# Designing a nanobody against the relaxosome protein MobC

The target is the plasmid mobilization relaxosome protein MobC from Bacteroidales.

Target sequence: MKANKRDRIVKVRLTNLEYEELTKASKSSKCMSDYFRQRVFRKGVGLIDPKEFIRSMDEICLEMKRIGNNINQLARYVNIHKEEVNQEVLNEVEKKMAEYVIMQDKLNVTWRKLMSIK

Starting nanobody, numbered sequentially rather than by an antibody scheme: EVQLVESGGGLVQAGDSLRLSCTASGRTFFIFRMAWFRQAPGKEREFVSVIEKIRGSTDYADSVRGRFSISADSAKNTVYLQMNSLKPEDTAVYYCAVSNNINFWLGTPPSDFDHWGQGTQVTVSS

Computed backbone of the complex, before any changes:
């Protein structure tokens, strides 16, 4: 009836460097044992299902592509009707294009890091 | 709608340098990326280098990184490829390509590019 007693012990040999790293990493935890259990048996809140995260990122990239397509359509209109578009509007369009490119770059970097995780 | 004119190809010796140029004309306001690709006989067209016009960001294929340099003159809608320390395996037809699409997503496949030049031959003899 006492299913959750912690009555098993595991011993692990560590190098001095590994011990220092574990000590530093567990500093914010109640103790090393608590830190170890959180990392090994992590459940519930804060866990990200890698498959769901990748799918969510893919959906975000698709929406960014759709926004970029709309920007492409606006840019084509401006090019065709450039004599009818004042300079203040052109400056704002160029500003928004630069902001979009910055966001795209950040997403590409994030996605590249995600796809490189084993 | 957009025309690309390449120049600067030729026959050189291994270790030499060569500078390619490509000038875009026509509807050039919304050329967001300009790139170089190459195709050796019997191989698929492969990415060489790209420059993104809004921020000036550049990228290179690993096989040319450190040897090749891409740059652009926005006023002339011209992109350059400075090729240093040329090797026989750099022998190929070099193509200029441009994209009217602001979307720059993972990698630089040929399908991302809307307009292509006719190519200029680069031959590197040993």
């Amino acid at each position: 009836m006492k299913a959750n007693k912690r009555d098993r012990i595991v011993k692990v040999r560590l190098t001095n460097l590994e011990y220092e790293e574990l000590t530093k990493a567990s500093k914010s935890s109640k103790c090393m044992s608590d830190y170890f259990r959180q990392r090994v048996f992590r459940k519930g809140v804060g866990l990200i299902d890698p498959k769901e995260f990748i799918r969510s990122m893919d959906e975000i990239c698709l929406e960014m592509k759709r926004i970029g397509n709309n920007i492409n359509q606006l840019a084509r209109y401006v090019n065709i009707h450039k004599e009818e578009v004042n300079q203040e509007v052109l400056n704002e369009v160029e500003k928004k294009m630069a902001e979009y490119v910055i966001m795209q770059d950040k997403l590409n970097v994030t996605w590249r890091k995600l796809m490189s995780i084993k | 709608e957009v025309q690309l004119v390449e120049s600067g190809g030729g026959l050189v010796q291994a270790g030499d340098s060569l500078r390619l140029s490509c000038t875009a004309s026509g509807r050039t306001f919304f050329i967001f990326r300009m790139a170089w690709f190459r195709q050796a006989p019997g191989k698929e067209r492969e990415f060489v280098s790209v420059i993104e016009k809004i921020r000036g960001s550049t990228d290179y294929a690993d096989s040319v990184r450190g040897r090749f340099s891409i740059s652009a003159d926005s006023a002339k809608n011209t992109v350059y490829l400075q090729m240093n320390s040329l090797k026989p395996e750099d022998t190929a037809v070099y193509y200029c390509a441009v994209s009217n699409n602001i979307n720059f997503w993972l990698g630089t496949p040929p399908s991302d590019f809307d307009h292509w030049g006719q190519g200029t031959q680069v031959t590197v003899s040993s």

Nothing here was measured: all structures and outcomes are computed predictions.

## Round 1: N103D

The replacement N103D, in CDR3, is expected to hurt. The binder's Asn103 lies against target Lys65 and Gly68, and hydrogen-bonds to Asn69, Tyr100 and the backbone of Lys65. With aspartate, the binder cannot be placed reliably. Aspartate has nearly the same shape but is charged and cannot donate side-chain hydrogen bonds, which suggests that this site needs the neutral amide.

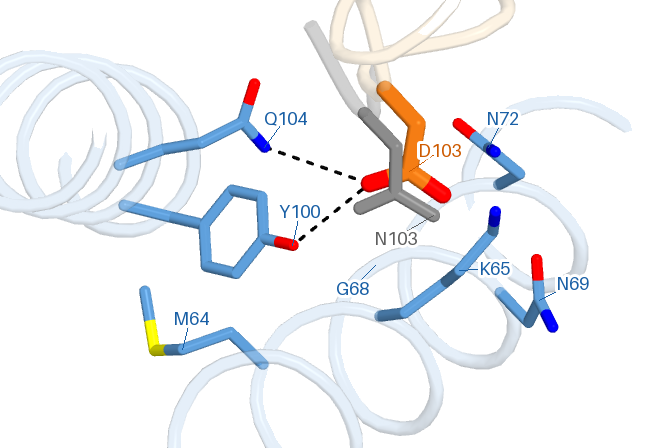
N103D near target Lys65, Gly68, Asn69 and Tyr100, with the old side chain gray, the new one orange and target residues blue. In every panel, a dashed line is a polar contact in that particular model; only those that persist from model to model count as bonds in the text.

## Round 2: I102Y

I102Y brings a large predicted loss. The binder's Ile102 nestles among target Gly68, Ile71, Met97, Tyr100 and Val101, while its backbone hydrogen-bonds to Asn72 and Gln104. The tyrosine variant has no dependable pose. This mostly hydrophobic pocket between helices probably fits isoleucine too closely to accept a bulky ring with a polar tip.

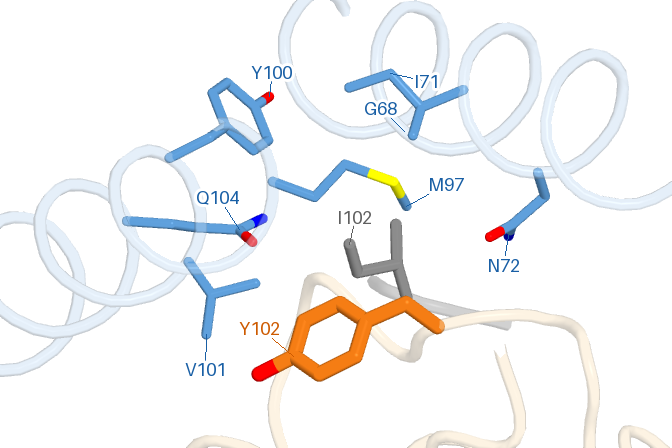
I102Y among target Gly68, Ile71, Met97, Tyr100 and Val101.

## Round 3: F104E

F104E is predicted to be damaging. The binder's Phe104 hydrogen-bonds to target Gln104 and Asn108 through its backbone, and with glutamate the complex becomes uncertain. Glutamate could make the same backbone bonds, so these contacts do not explain the loss. The ring may help shape CDR3.

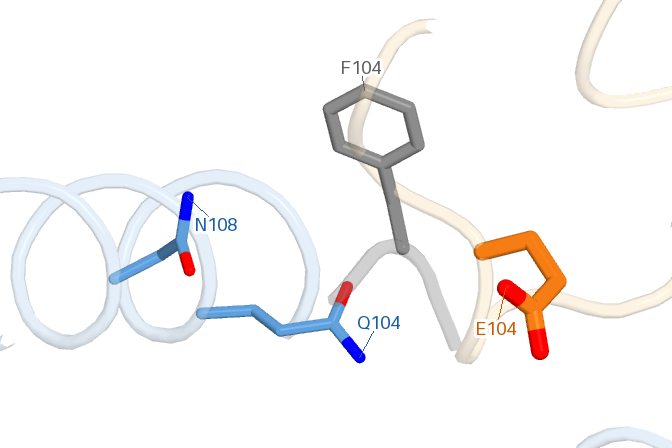
F104E beside target Gln104 and Asn108.

## Round 4: N101R and N103Y

With N101R and N103Y together, the nanobody is predicted to bind much more weakly. Its Asn101 had hydrogen-bonded to target Asn72, and its Asn103 to Lys65, Asn69 and Tyr100. No trustworthy pose remains. Large side chains may crowd a loop that lies close to the helix, although the blame cannot be divided between them.

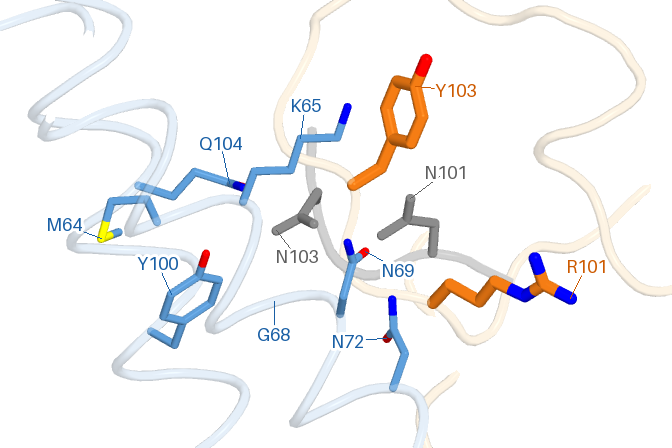
N101R and N103Y near target Lys65, Asn69, Asn72 and Tyr100.

## Round 5: N101Q and L106K

Pairing N101Q with L106K gives a predicted loss. Beforehand, binder Asn101 bonds to target Asn72 and binder Leu106 rests on target Trp111; afterwards, the binder's position is unclear. Glutamine may carry the amide too far out, or lysine may suit the site less than leucine. The pair does not separate these possibilities.

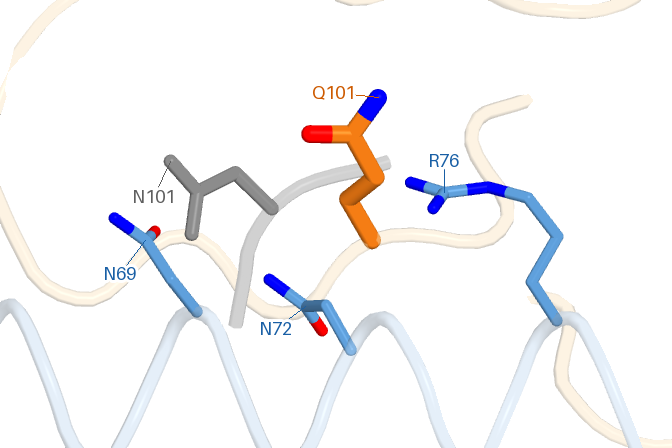
N101Q beside target Asn69, Asn72 and Arg76.

## Round 6: E52L

E52L, in CDR2, is predicted to be tolerated, with no real gain. The binder's Glu52 only grazes target Val101, whereas leucine packs against Val101 and Asp105. Binder Phe30 and Phe104 also gain packing, but binder Ile54 loses its hold on Val101. These shifts may cancel out, and the starting sequence remains the best design so far.

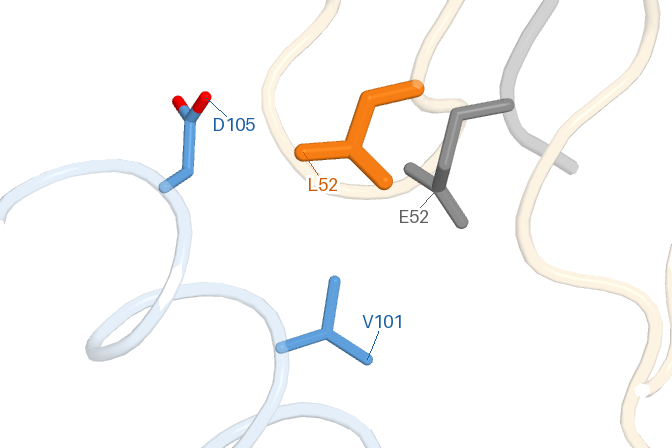
E52L beside target Val101 and Asp105.

## Round 7: F30Y

F30Y, in CDR1, is expected to help and is carried forward. The binder's Phe30 contacts target Ala75, Val78, Asn79 and Met97; tyrosine keeps only Ala75 and Asn79. Meanwhile, binder Phe32 settles onto Ala75 and binder Ile54 leaves target Val101. The contacts do not clearly explain the gain, though a ring with a hydroxyl may suit this partly polar patch.

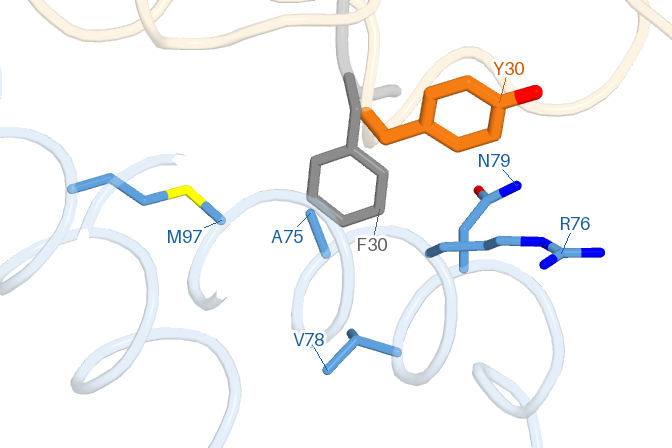
F30Y near target Ala75, Val78, Asn79 and Met97.

## Round 8: I102M

Made on the Tyr30 design, I102M is predicted to be very damaging. Isoleucine had filled the pocket lined by target Ile71, Met97, Tyr100 and Val101, and methionine yields no convincing complex. Hydrophobicity alone seems insufficient: a flexible, unbranched chain may be a poor substitute for isoleucine's compact shape.

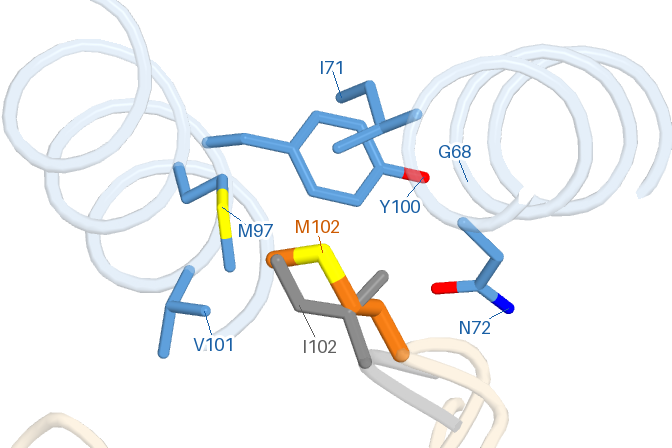
I102M among target Ile71, Met97, Tyr100 and Val101.

## Round 9: L106D

L106D leaves predicted binding about unchanged and is not kept. In the best design so far, binder Leu106 merely brushes target Asn108 and Arg112. Aspartate makes no lasting contact, while binder Ile54 regains target Val101. Tolerance of such a different side chain suggests that position 106 contributes little here.

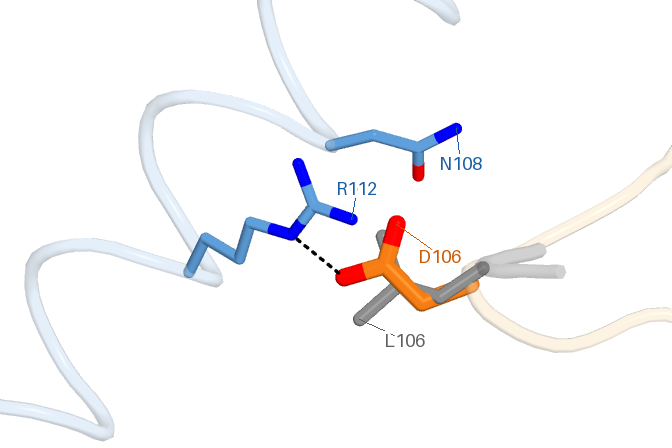
L106D near target Asn108 and Arg112.

## Round 10: I54V and I102L

I54V with I102L is expected to hurt greatly. Binder Ile54 had rested on target Met97 and Ala98, with binder Ile102 in the neighbouring pocket, and the variant cannot be positioned with confidence. Valine shortens one side chain, and leucine moves the branch point of the other. Either could loosen the fit, though the earlier sensitivity of position 102 makes leucine a suspect.

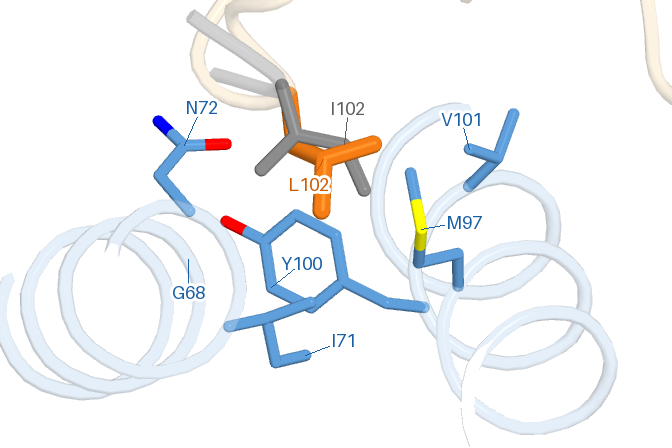
I102L among target Gly68, Ile71, Met97 and Tyr100.

## Round 11: F29R and Y30Q

A large predicted loss follows F29R and Y30Q. The backbone of binder Phe29 had hydrogen-bonded to target Asn79, but arginine holds no stable contact. Glutamine only skims Asn79, where Tyr30 had packed against both it and Ala75.

Elsewhere, binder Phe32 leaves Ala75, and binder Ile102 loses its backbone bond to target Gln104. A new salt bridge from binder Asp59 to target Arg112 apparently cannot compensate. One or both rings may help seat CDR1.

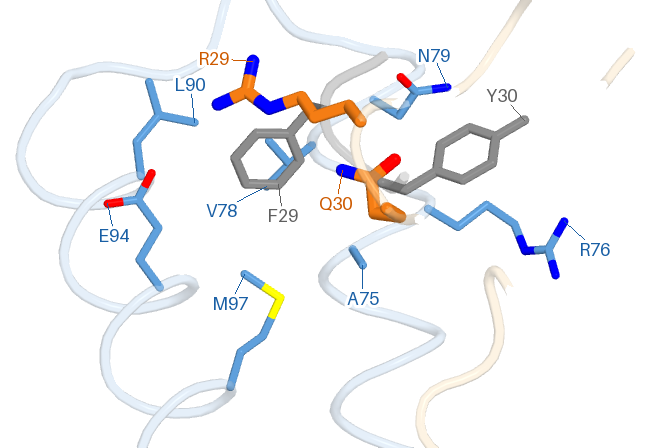
F29R and Y30Q near target Ala75, Val78, Asn79 and Met97.

## Round 12: T28K and N103S

The design with T28K and N103S is predicted to bind far more weakly. Binder Thr28 had only a glancing contact with target Asn79, whereas binder Asn103 linked target Lys65, Asn69 and Tyr100. The new pose is unresolved. Serine may be too short to span those partners, although a cost from lysine cannot be excluded.

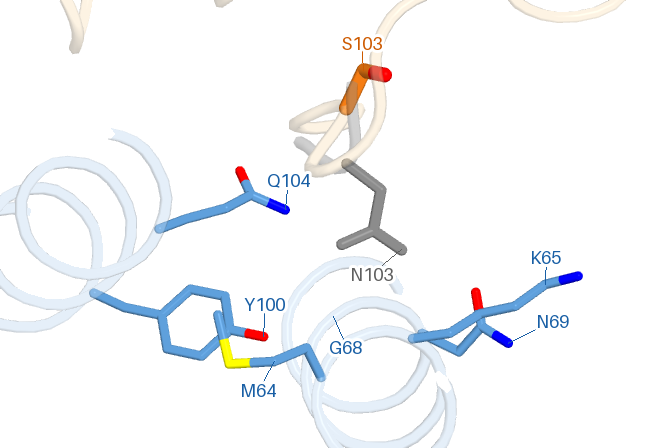
N103S near target Lys65, Asn69 and Tyr100.

## Round 13: R27H and I102L

Combining R27H and I102L is predicted to be severely damaging. Binder Arg27 had scarcely reached target Asn79, while binder Ile102 occupied its pocket, and no reliable arrangement emerges for the variant. Leucine has now accompanied large losses with different partners, which points to position 102 without isolating it.

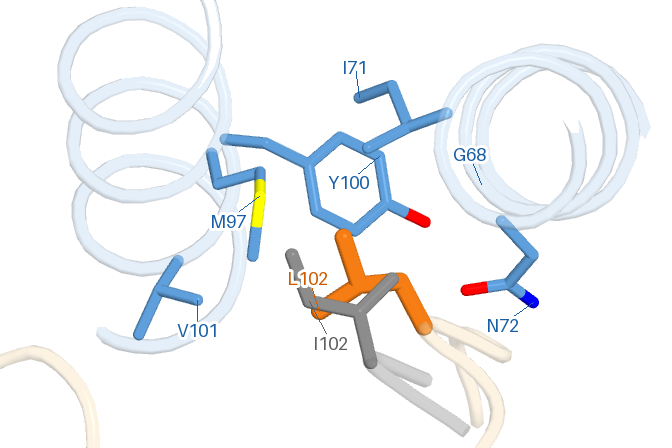
I102L beside target Ile71, Asn72, Tyr100 and Val101.

## Round 14: Y30M and N103L

Y30M plus N103L is expected to hurt substantially. Binder Met30 retains tyrosine's contacts with target Ala75 and Asn79 and adds Arg76, although binder Phe32 loses Ala75. Binder Leu103 still touches target Lys65, but gives up Gly68 and all of asparagine's hydrogen bonds. Losing that polar network is a plausible cause, and removing the ring at position 30 may contribute.

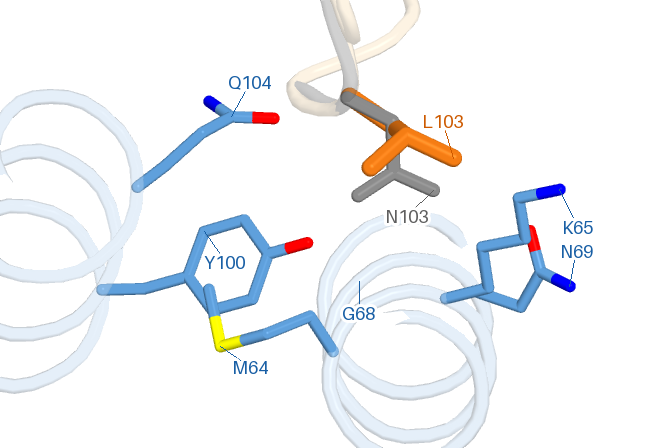
N103L near target Lys65, Gly68, Asn69 and Tyr100.

## Round 15: I54M and R55L

With I54M and R55L in CDR2, the nanobody is predicted to bind more tightly, and both join Tyr30 in the best design so far. Binder Met54 keeps isoleucine's contacts with target Met97 and Ala98 and also reaches Val101. Binder Leu55 packs against the target's Val101 and Ile102, as arginine did, but gives up the salt bridge to Asp105. Binder Tyr30 also meets target Glu94.

Nonpolar side chains may cover this hydrophobic stretch well enough to outweigh the salt bridge. Neither replacement can be credited alone.

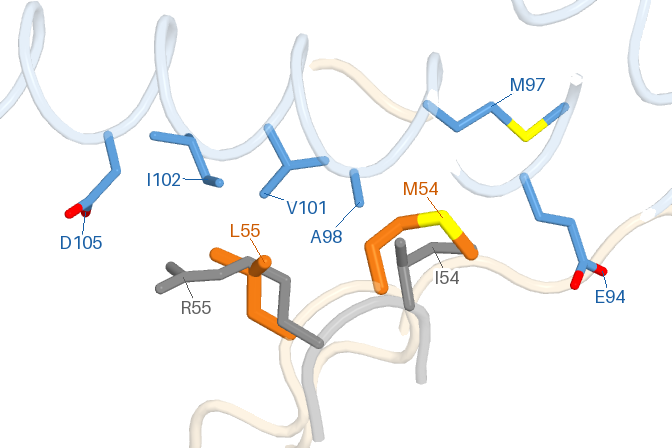
I54M and R55L near target Met97, Ala98, Val101, Ile102 and Asp105.

## Round 16: N100A

N100A, in CDR3, is predicted to be advantageous and is retained. Asparagine and alanine both make only marginal contact with target Asn72, so direct contacts do not explain the gain. Elsewhere, binder Glu52 now packs against target Val101, and binder Leu55 against target Ala98. The smaller side chain may let the loops settle more closely.

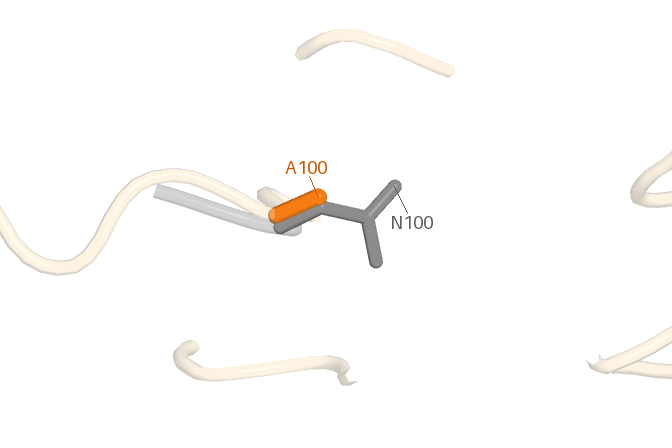
N100A, with no target residue close enough to be drawn.

## Round 17: L55F and S57G

L55F with S57G produces a large predicted loss, and neither is kept. Binder Phe55 preserves leucine's contacts with the target's Val101 and Ile102 but loses Ala98. Position 57 has no persistent target contact either way. Binder Met54 gains target Glu94, but binder Phe29 loses its bond to target Asn79, and binder Leu106 leaves target Asn108. The ring may shift the binder, or glycine may loosen CDR2.

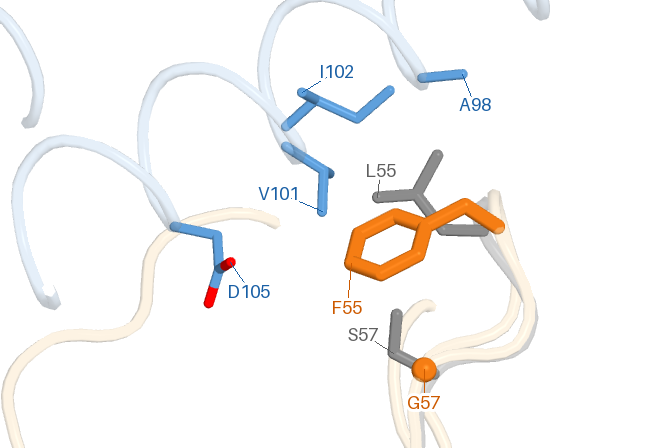
L55F and S57G near target Ala98, Val101, Ile102 and Asp105.

## The overall best design

The round 16 design, carrying F30Y, I54M, R55L and N100A, is the overall best. It represents a large predicted gain over the start, and its interface is modelled with confidence.

Final sequence: EVQLVESGGGLVQAGDSLRLSCTASGRTFYIFRMAWFRQAPGKEREFVSVIEKMLGSTDYADSVRGRFSISADSAKNTVYLQMNSLKPEDTAVYYCAVSANINFWLGTPPSDFDHWGQGTQVTVSS

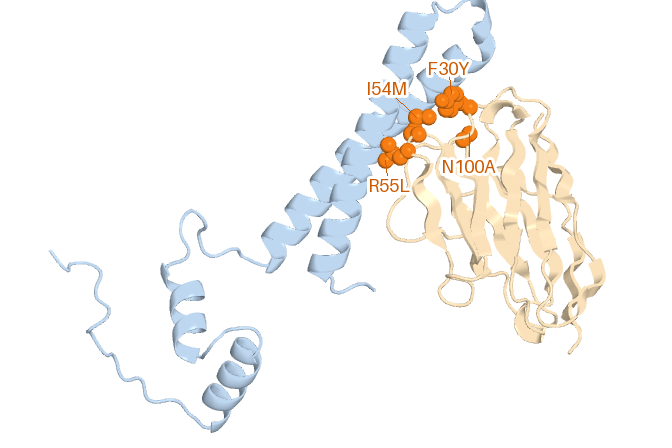
The final complex, with the target pale blue, the binder pale orange and the side chains that differ from the start as orange spheres.

## What MobC wants from a binder

The predictions favor a precisely fitted CDR3. Binder Ile102 fills the hydrophobic pocket around target Ile71, Met97 and Tyr100, while binder Asn103 supplies an amide for target Lys65, Asn69 and Tyr100. Every design that alters either is predicted to bind more weakly. Binder Asn101 and Phe104 also seem worth keeping, on thinner evidence, and alanine is preferred to asparagine at 100. Binder Trp105 lies against target Cys61, Leu107, Asn108 and Trp111, but its importance is untested.

In CDR1, the predictions favor tyrosine at 30, which in the final design packs against target Ala75, Asn79 and Met97 and hydrogen-bonds to Glu94. In CDR2, they favor the nonpolar pair Met54 and Leu55 over the target's Met97, Ala98, Val101 and Ile102. Binder positions 52 and 106 appear more permissive.

The predictions argue against even conservative replacements at binder positions 102 and 103, against removing the rings at 29 and 30 together, and against combining phenylalanine at 55 with glycine at 57.